Nanobody design against a RelE/ParE family toxin

The target is a type II toxin-antitoxin system RelE/ParE family toxin from Pseudomonadota, possibly a single domain of the protein.

Target sequence: MPSVIVTQSARADLVRLREFLLEHSTQAANRFGRTLADVLDALAVNPRLGRPVESVVGLHRLVIPFGAAGYVLHYRYITDADGLFVLTIRHSREQGD

Starting nanobody, numbered sequentially along the chain: EVQLVESGGGLVQAGGSLRLSCAASGFTISDDNTYWYRQAPGKEREWVAAIISKRLTYYADSVKGRFTISRDNSKNTVYLQMNSLKPEDTAVYYCNVYSRRSPYSSYSYWGQGTQVTVSS

Backbone model:
């Protein structure tokens, strides 16, 4: 199973998203954290869970439904090193898809 | 004892349906991530479907639209409904429950598998 590494960029995204959720609902912020942890576990089990982004080698895109909208996680899976790097996490409406 | 047991496999004609069950005893699945895999003779085991956390579901492209994963916590069981079966779906099907106890402690439970054979 690959090592799952949350990059500095993704960690900054998580802080911002969690702080936004906390301003609206502590319960939603806690659910987001638990859901994300479960998704990261799933990526360790199946690194190809997200869809490949053909324009960038190893880049994958995973939609995480959450409430009425969701989040889009971008990660890079490097098969030679058996490593998975979480690059960004953005609200789905911010990305347009 | 801790056990994860698949059932519901068998021989079916192409175009038919089967429902696989993955029943846990000795532990509670709850919202633990659960996966279905399959392995055909001479091939590597491939991922088929996942139910993540409470109700996030994901499918391999080869089965999307035909297979549905679900969970019934009152029966401590995860299911794989397989419709529109094709000969290439022939394989031993395994279920896997991944249980994380802490950031540093997790357990992975595997069943022994159930055979699905789809005749043309």
């Amino acid at each position: 199973m690959p090592s799952v590494i949350v990059t500095q960029s993704a960690r900054a995204d998580l802080v911002r998203l969690r702080e936004f959720l906390l301003e609206h609902s502590t319960q939603a912020a806690n659910r987001f954290g638990r859901t994300l942890a479960d998704v990261l576990d799933a990526l360790a089990v199946n690194p190809r869970l997200g869809r490949p982004v053909e324009s960038v080698v190893g880049l994958h895109r995973l939609v995480i439904p959450f409430g009425a909208a969701g989040y889009v996680l971008h990660y890079r899976y490097i098969t030679d090193a058996d490593g998975l790097f979480v690059l960004t996490i953005r609200h789905s409406r911010e990305q347009g898809d | 004892e801790v056990q994860l047991v698949e059932s519901g496999g068998g021989l079916v004609q192409a175009g038919g349906s089967l429902r696989l069950s993955c029943a846990a005893s000795g532990f509670t699945i709850s919202d633990d991530n659960t996966y279905w895999y399959r392995q055909a003779p001479g091939k590597e085991r491939e991922w088929v479907a996942a139910i993540i956390s409470k109700r996030l579901t994901y499918y391999a492209d080869s089965v999307k639209g035909r297979f549905t994963i679900s969970r019934d916590n009152s029966k401590n069981t995860v299911y794989l409904q397989m419709n529109s079966l094709k000969p290439e779906d022939t394989a031993v099907y395994y279920c896997n429950v991944y249980s994380r106890r802490s950031p540093y402690s997790s357990y992975s439970y595997w069943g022994q598998g159930t055979q699905v054979t789809v005749s043309s």

Every structure and outcome here is a prediction, with no measurement of affinity behind it.

The first mutant carries Y98R in the binder's CDR3 and is predicted to bind more tightly than the starting design. The tyrosine lies against target D41, whereas the arginine reaches V45, one turn further along the same helix. Arginine has a long aliphatic stem that can cover a small hydrophobic residue, and its positive charge plausibly suits a helix bearing the acidic D38 and D41. This mutant becomes the reference, the best design so far, on which the next replacements are made.

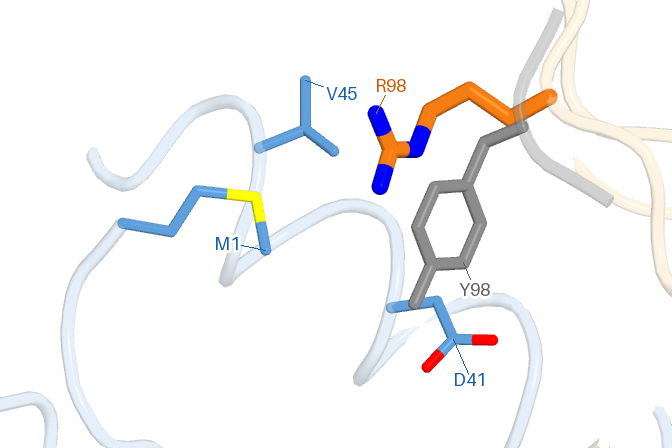
Y98R with target M1, D41 and V45, showing the old side chain in gray, the new one in orange and the target's residues in blue. The close-ups each come from a single predicted structure, whose polar contacts are dashed; a bond that most other predictions lack is treated as absent in the text.

A50S and Y58F, made together in CDR2, are strongly disfavored by the calculation. Neither alanine nor serine at binder position 50 makes a lasting contact with the target. Binder Y58 rests on target L49 and L62 and forms a hydrogen bond to the backbone of V63, in a strand. Phenylalanine keeps the hydrophobic contacts but has no hydroxyl for that bond. The missing bond is the visible difference, although an indirect effect of the serine cannot be excluded. Neither replacement is kept.

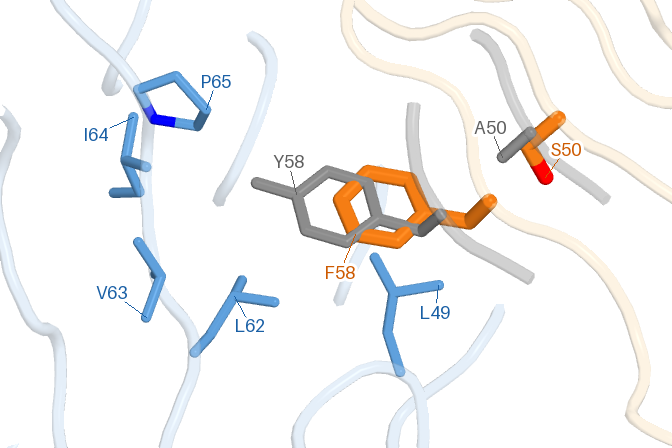
Y58F and A50S with target L49, L62, V63, I64 and P65.

The CDR3 pair S105I and S106Y is predicted to be advantageous. Neither original serine engages the target consistently, and the new I105 does not either. The binder's Y106, however, lays its ring against target D41 and forms a hydrogen bond to D38, which a serine is probably too short to reach. These contacts offer a possible explanation, but the gain belongs to the pair. Both replacements enter the reference alongside R98.

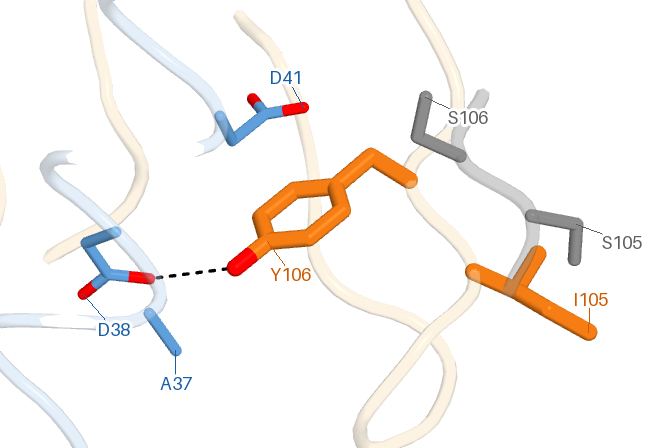
S106Y and S105I with target A37, D38 and D41.

N33D, in CDR1, is predicted to be severely deleterious. The binder's asparagine forms a hydrogen bond to the backbone of target D38, and with aspartate in its place the calculation finds no reliable binding pose. The two side chains are almost the same size, so the likely cause is chemical: aspartate lacks the amide hydrogen-bond donor and brings a negative charge close to target D38 and D41. N33 stays.

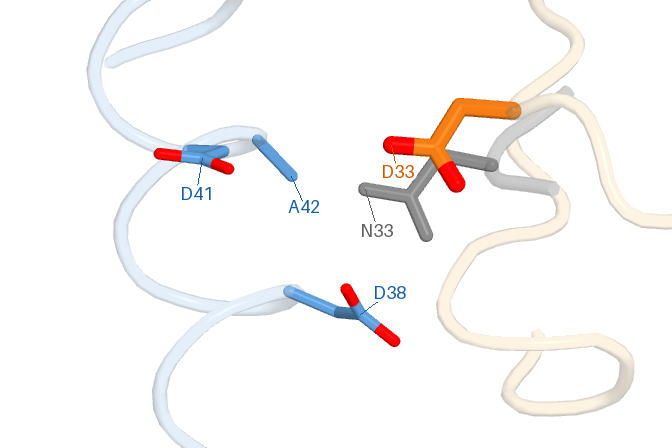
N33D with target D38, D41 and A42.

With Y106V in CDR3, the replacement is predicted to be tolerated, leaving the design about level with the reference. Valine gives up the tyrosine's hydrogen bond to target D38 and only grazes D41. Meanwhile, binder R100 gains a salt bridge with D41 and a hydrogen bond to the backbone of A37, and no longer sits close to the target's positively charged R34. That rearrangement may make up for the loss. The tyrosine's contacts therefore appear replaceable, a reason not to credit them alone for the earlier gain. The reference keeps Y106.

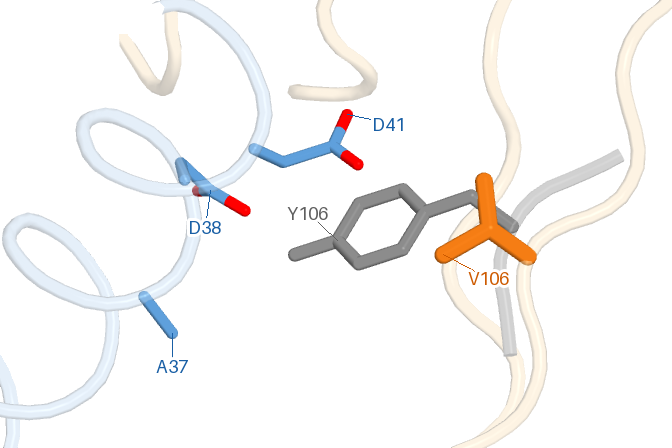
Y106V with target A37, D38 and D41.

The CDR3 mutant R100F underperforms in silico by a wide margin. In the reference, binder R100 forms a salt bridge with target D38 while lying near the like charge of R34. Phenylalanine removes that repulsion and settles against R34, but it forfeits the salt bridge. The result suggests that a positive charge beside the acidic residues is worth more than relief from the neighboring arginine. R100 is retained.

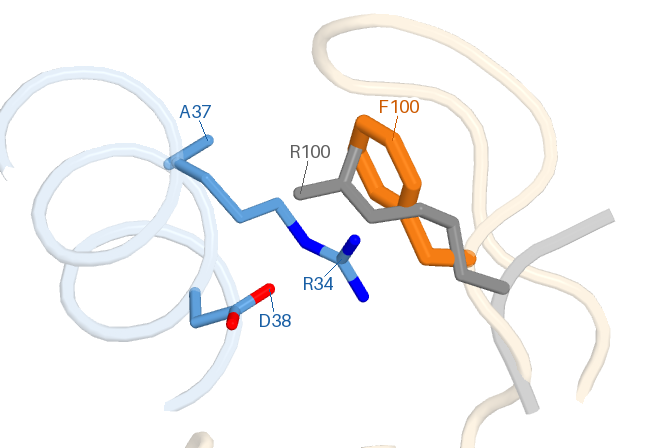
R100F with target R34, A37 and D38.

L56I, in CDR2, is favored by the calculation. Both leucine and isoleucine sit against target P65, so the contacts do not explain the improvement. Isoleucine branches closer to the backbone and might fit the proline ring better or steady the binder's loop, but this is conjecture. I56 joins R98, I105 and Y106 in the reference.

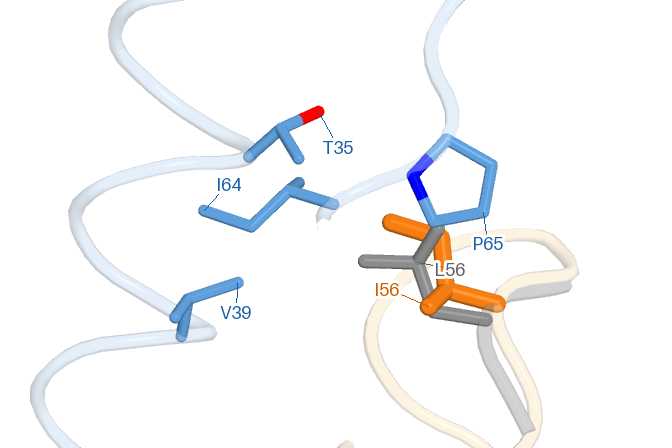
L56I with target T35, V39, I64 and P65.

Also in CDR2, I52T is predicted to be highly damaging. Binder I52 nestles against D38, V39 and A42 on the target helix, and the threonine mutant has no dependable pose. Threonine keeps the branched shape but is shorter and carries a hydroxyl, so it probably covers the nonpolar surface of V39 and A42 poorly. The isoleucine remains.

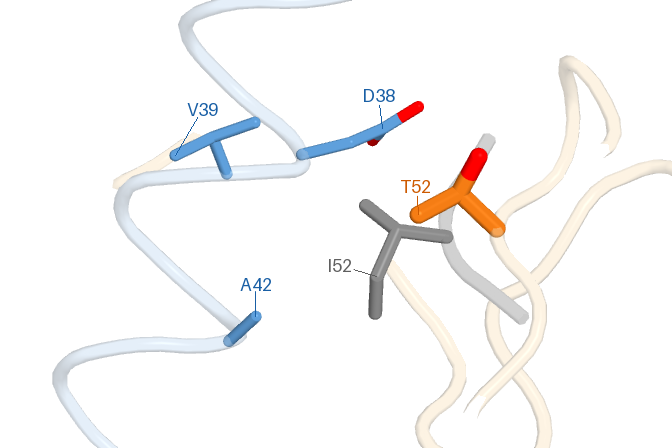
I52T, laid onto the reference's pose, with target D38, V39 and A42.

The R98H mutant, altered in CDR3, is predicted to bind more weakly. In the current reference, binder R98 stretches across target M1 and V45 and forms a salt bridge with D41. Histidine touches D41 and hydrogen-bonds to it, but reaches neither hydrophobic residue. The surrounding contacts shift too. Binder N33 and Y35 gain hydrogen bonds to D41 and N33 leans on D38, while binder I52 loses A42 and S53 loses its hold on D38. The added hydrogen bonds apparently do not compensate for a shorter, mostly uncharged side chain and these losses in CDR2. R98 is kept.

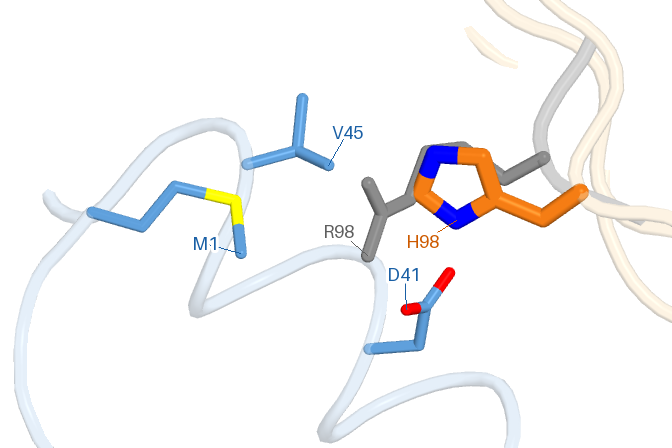
R98H with target M1, D41 and V45.

S53N in CDR2 is predicted to be neutral. Like serine, asparagine sits against target D38 and hydrogen-bonds to it. Binder R98 adds close contact with D41, and Y106 gains a hydrogen bond to the backbone of A37, without a clear net benefit. Either small polar side chain seems able to serve here, and the reference stays with S53.

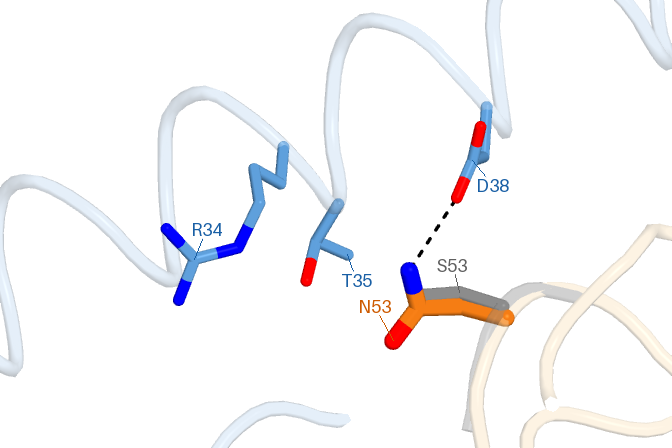
S53N with target R34, T35 and D38.

The calculation heavily disfavors Y58D in CDR2. Aspartate still touches target L49, but loses the tyrosine's contact with L62 and its hydrogen bond to the V63 backbone. Other hydrophobic contacts go as well: binder Y35 with target A42, and framework W47 with L49. Binder I52 also leaves D38. New contacts from binder R55 to P65, R100 to R34 and Y106 to the A37 backbone do not rescue the design. A short, charged side chain is probably a poor partner for this leucine surface. Both mutants that change Y58 lose the backbone bond and fare much worse, which supports keeping the tyrosine.

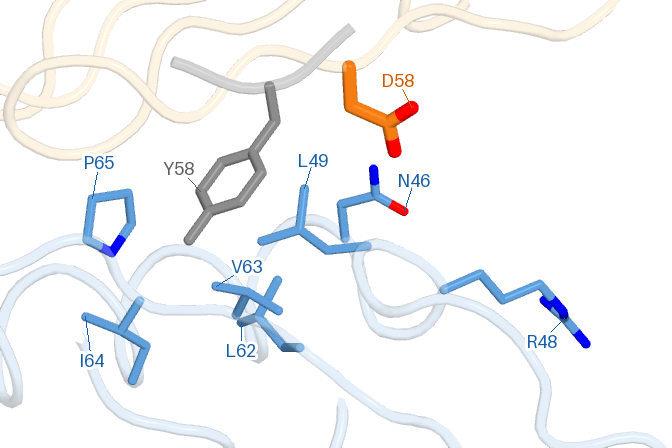
Y58D with target N46, R48, L49, L62, V63, I64 and P65.

R98Y restores the starting residue in CDR3 and is predicted to be deleterious. The tyrosine again lies on target D41, without arginine's salt bridge or its reach to M1 and V45. Binder R100 moves in to pair with D41, while Y106 loses its contacts with both D38 and D41. Arginine is thus preferred over tyrosine in this background as in the starting one, plausibly for its combination of length and charge. The reference is unchanged.

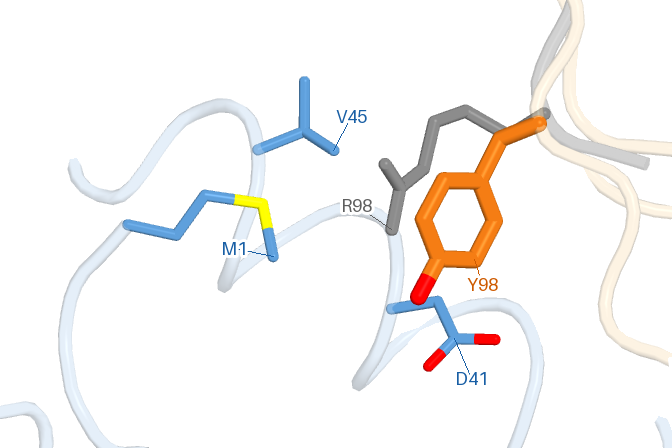
R98Y with target M1, D41 and V45.

For I52N, in CDR2, the prediction is much weaker binding. The isoleucine's contacts with target D38, V39 and A42 give way to a complex that cannot be placed with confidence. Asparagine and threonine differ in shape but are both polar, so their shared outcome points to a need for hydrophobic bulk at this position. I52 stays.

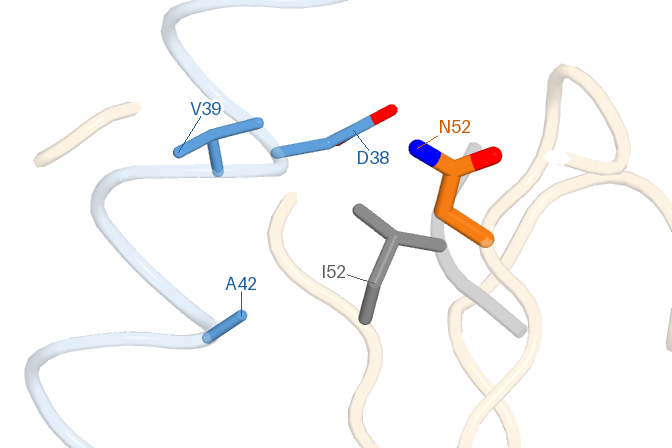
I52N, laid onto the reference's pose, with target D38, V39 and A42.

The CDR2 replacement R55Y is neither favored nor disfavored by the calculation. Binder R55 has no persistent contact with the target, whereas tyrosine rests on P65 and forms hydrogen bonds to R31 and the backbone of G67. The contacts do not explain why this brings no gain, though bonds at an exposed rim may be worth little more than the bonds to water they replace. R55Y is not carried forward.

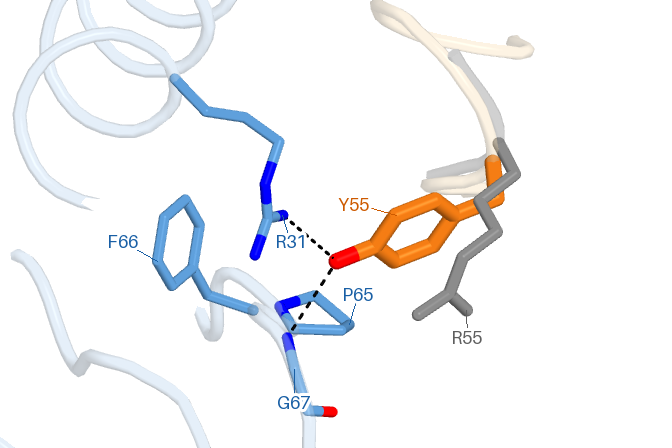
R55Y with target R31, P65, F66 and G67.

Combining N33P in CDR1 with Y106F in CDR3 gives a mutant that underperforms in silico. Proline touches target D38 but cannot supply the asparagine's hydrogen bond to its backbone. Phenylalanine stays against D41 but loses the tyrosine's bond to D38. Binder I52 also loses contact with A42, and S53 no longer presses on D38. Since valine is tolerated at position 106, the proline is the likelier cause, but this mutant does not separate the two. Both replacements are dropped.

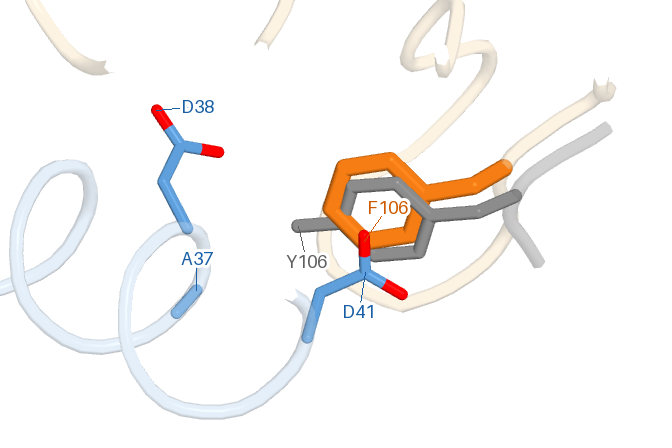
Y106F with target A37, D38 and D41.

Y35F, in CDR1, is predicted to be tolerated, with no clear change from the reference. The binder's tyrosine lies against target A42, and phenylalanine keeps that contact and also touches V45. The ring seems to do the work on this nonpolar part of the helix, with the hydroxyl dispensable. Y35 remains in the reference.

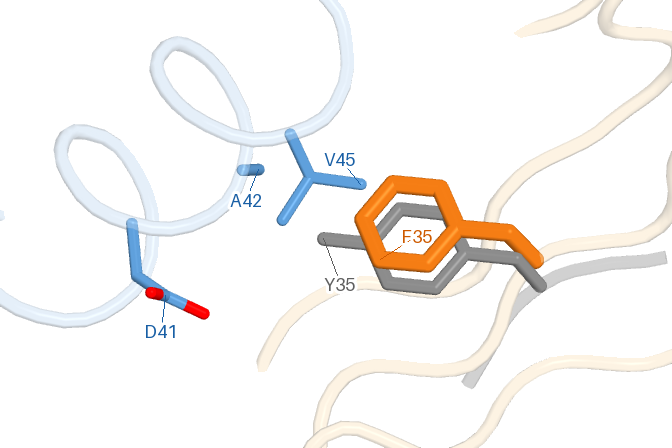
Y35F with target D41, A42 and V45.

Together, R98N and R100D in CDR3 are predicted to be severely damaging. In the reference, binder R98 contacts target M1, V45 and D41, while R100 now only brushes R34, A37 and D38. The mutant has no credible pose. It removes two positive charges and adds a negative one opposite an acidic helix, so electrostatic mismatch is a reasonable inference, although the effect cannot be divided between the replacements. Neither is adopted.

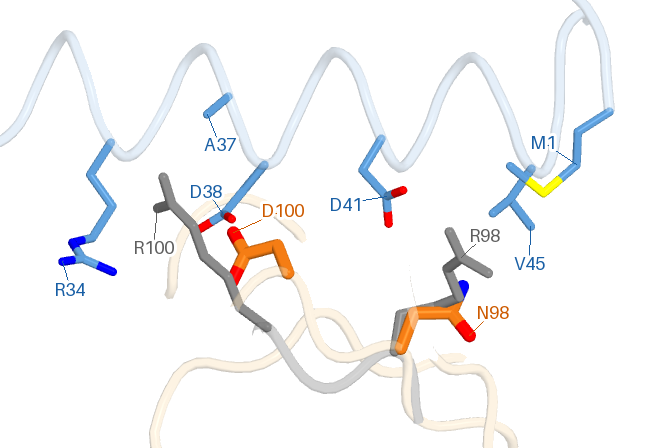
R98N and R100D, laid onto the reference's pose, with target M1, R34, A37, D38, D41 and V45.

The best design overall carries L56I, Y98R, S105I and S106Y. It greatly outperforms the starting nanobody in silico, and its interface is modelled with confidence.

Final sequence: EVQLVESGGGLVQAGGSLRLSCAASGFTISDDNTYWYRQAPGKEREWVAAIISKRITYYADSVKGRFTISRDNSKNTVYLQMNSLKPEDTAVYYCNVRSRRSPYIYYSYWGQGTQVTVSS

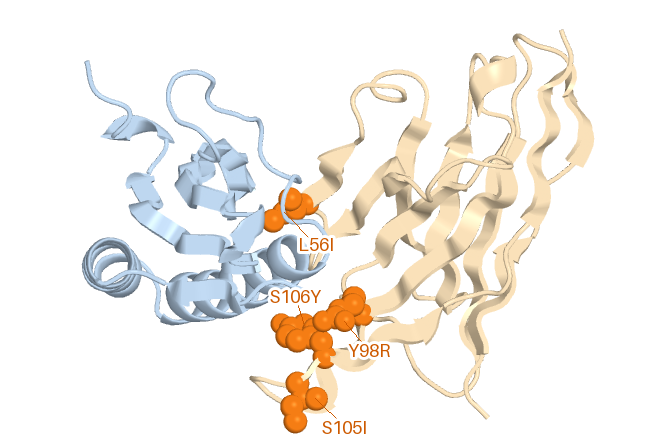
The final complex, with the target in pale blue, the binder in pale orange and the side chains that differ from the start as orange spheres.

The predictions favor a binder that meets the target helix with positive charge and hydrogen-bond donors at D38 and D41, and with nonpolar surface at V39, A42 and V45. Arginine is the preferred residue tried at binder position 98, where it pairs with D41 and reaches M1 and V45. R100 is also worth keeping, although its contacts vary between models. Position 33 favors the neutral amide of asparagine, and position 53 accepts serine or asparagine. Position 52 calls for a hydrophobic side chain such as isoleucine, while either tyrosine or phenylalanine serves at 35. I105 and Y106 are favored as a pair, though valine does about as well at 106.

Beside the helix, the predictions favor tyrosine at binder position 58, with its ring on target L49 and L62 and its hydroxyl available to the V63 backbone, and isoleucine over leucine at 56, against P65. Framework W47 contacts target N46 and L49 but is untested. The changes to avoid, by these calculations, are acidic side chains facing D38 and D41, polar residues at 52, and loss of Y58 or either CDR3 arginine at 98 and 100. Additional contacts, such as those made by tyrosine at 55, do not by themselves improve predicted binding.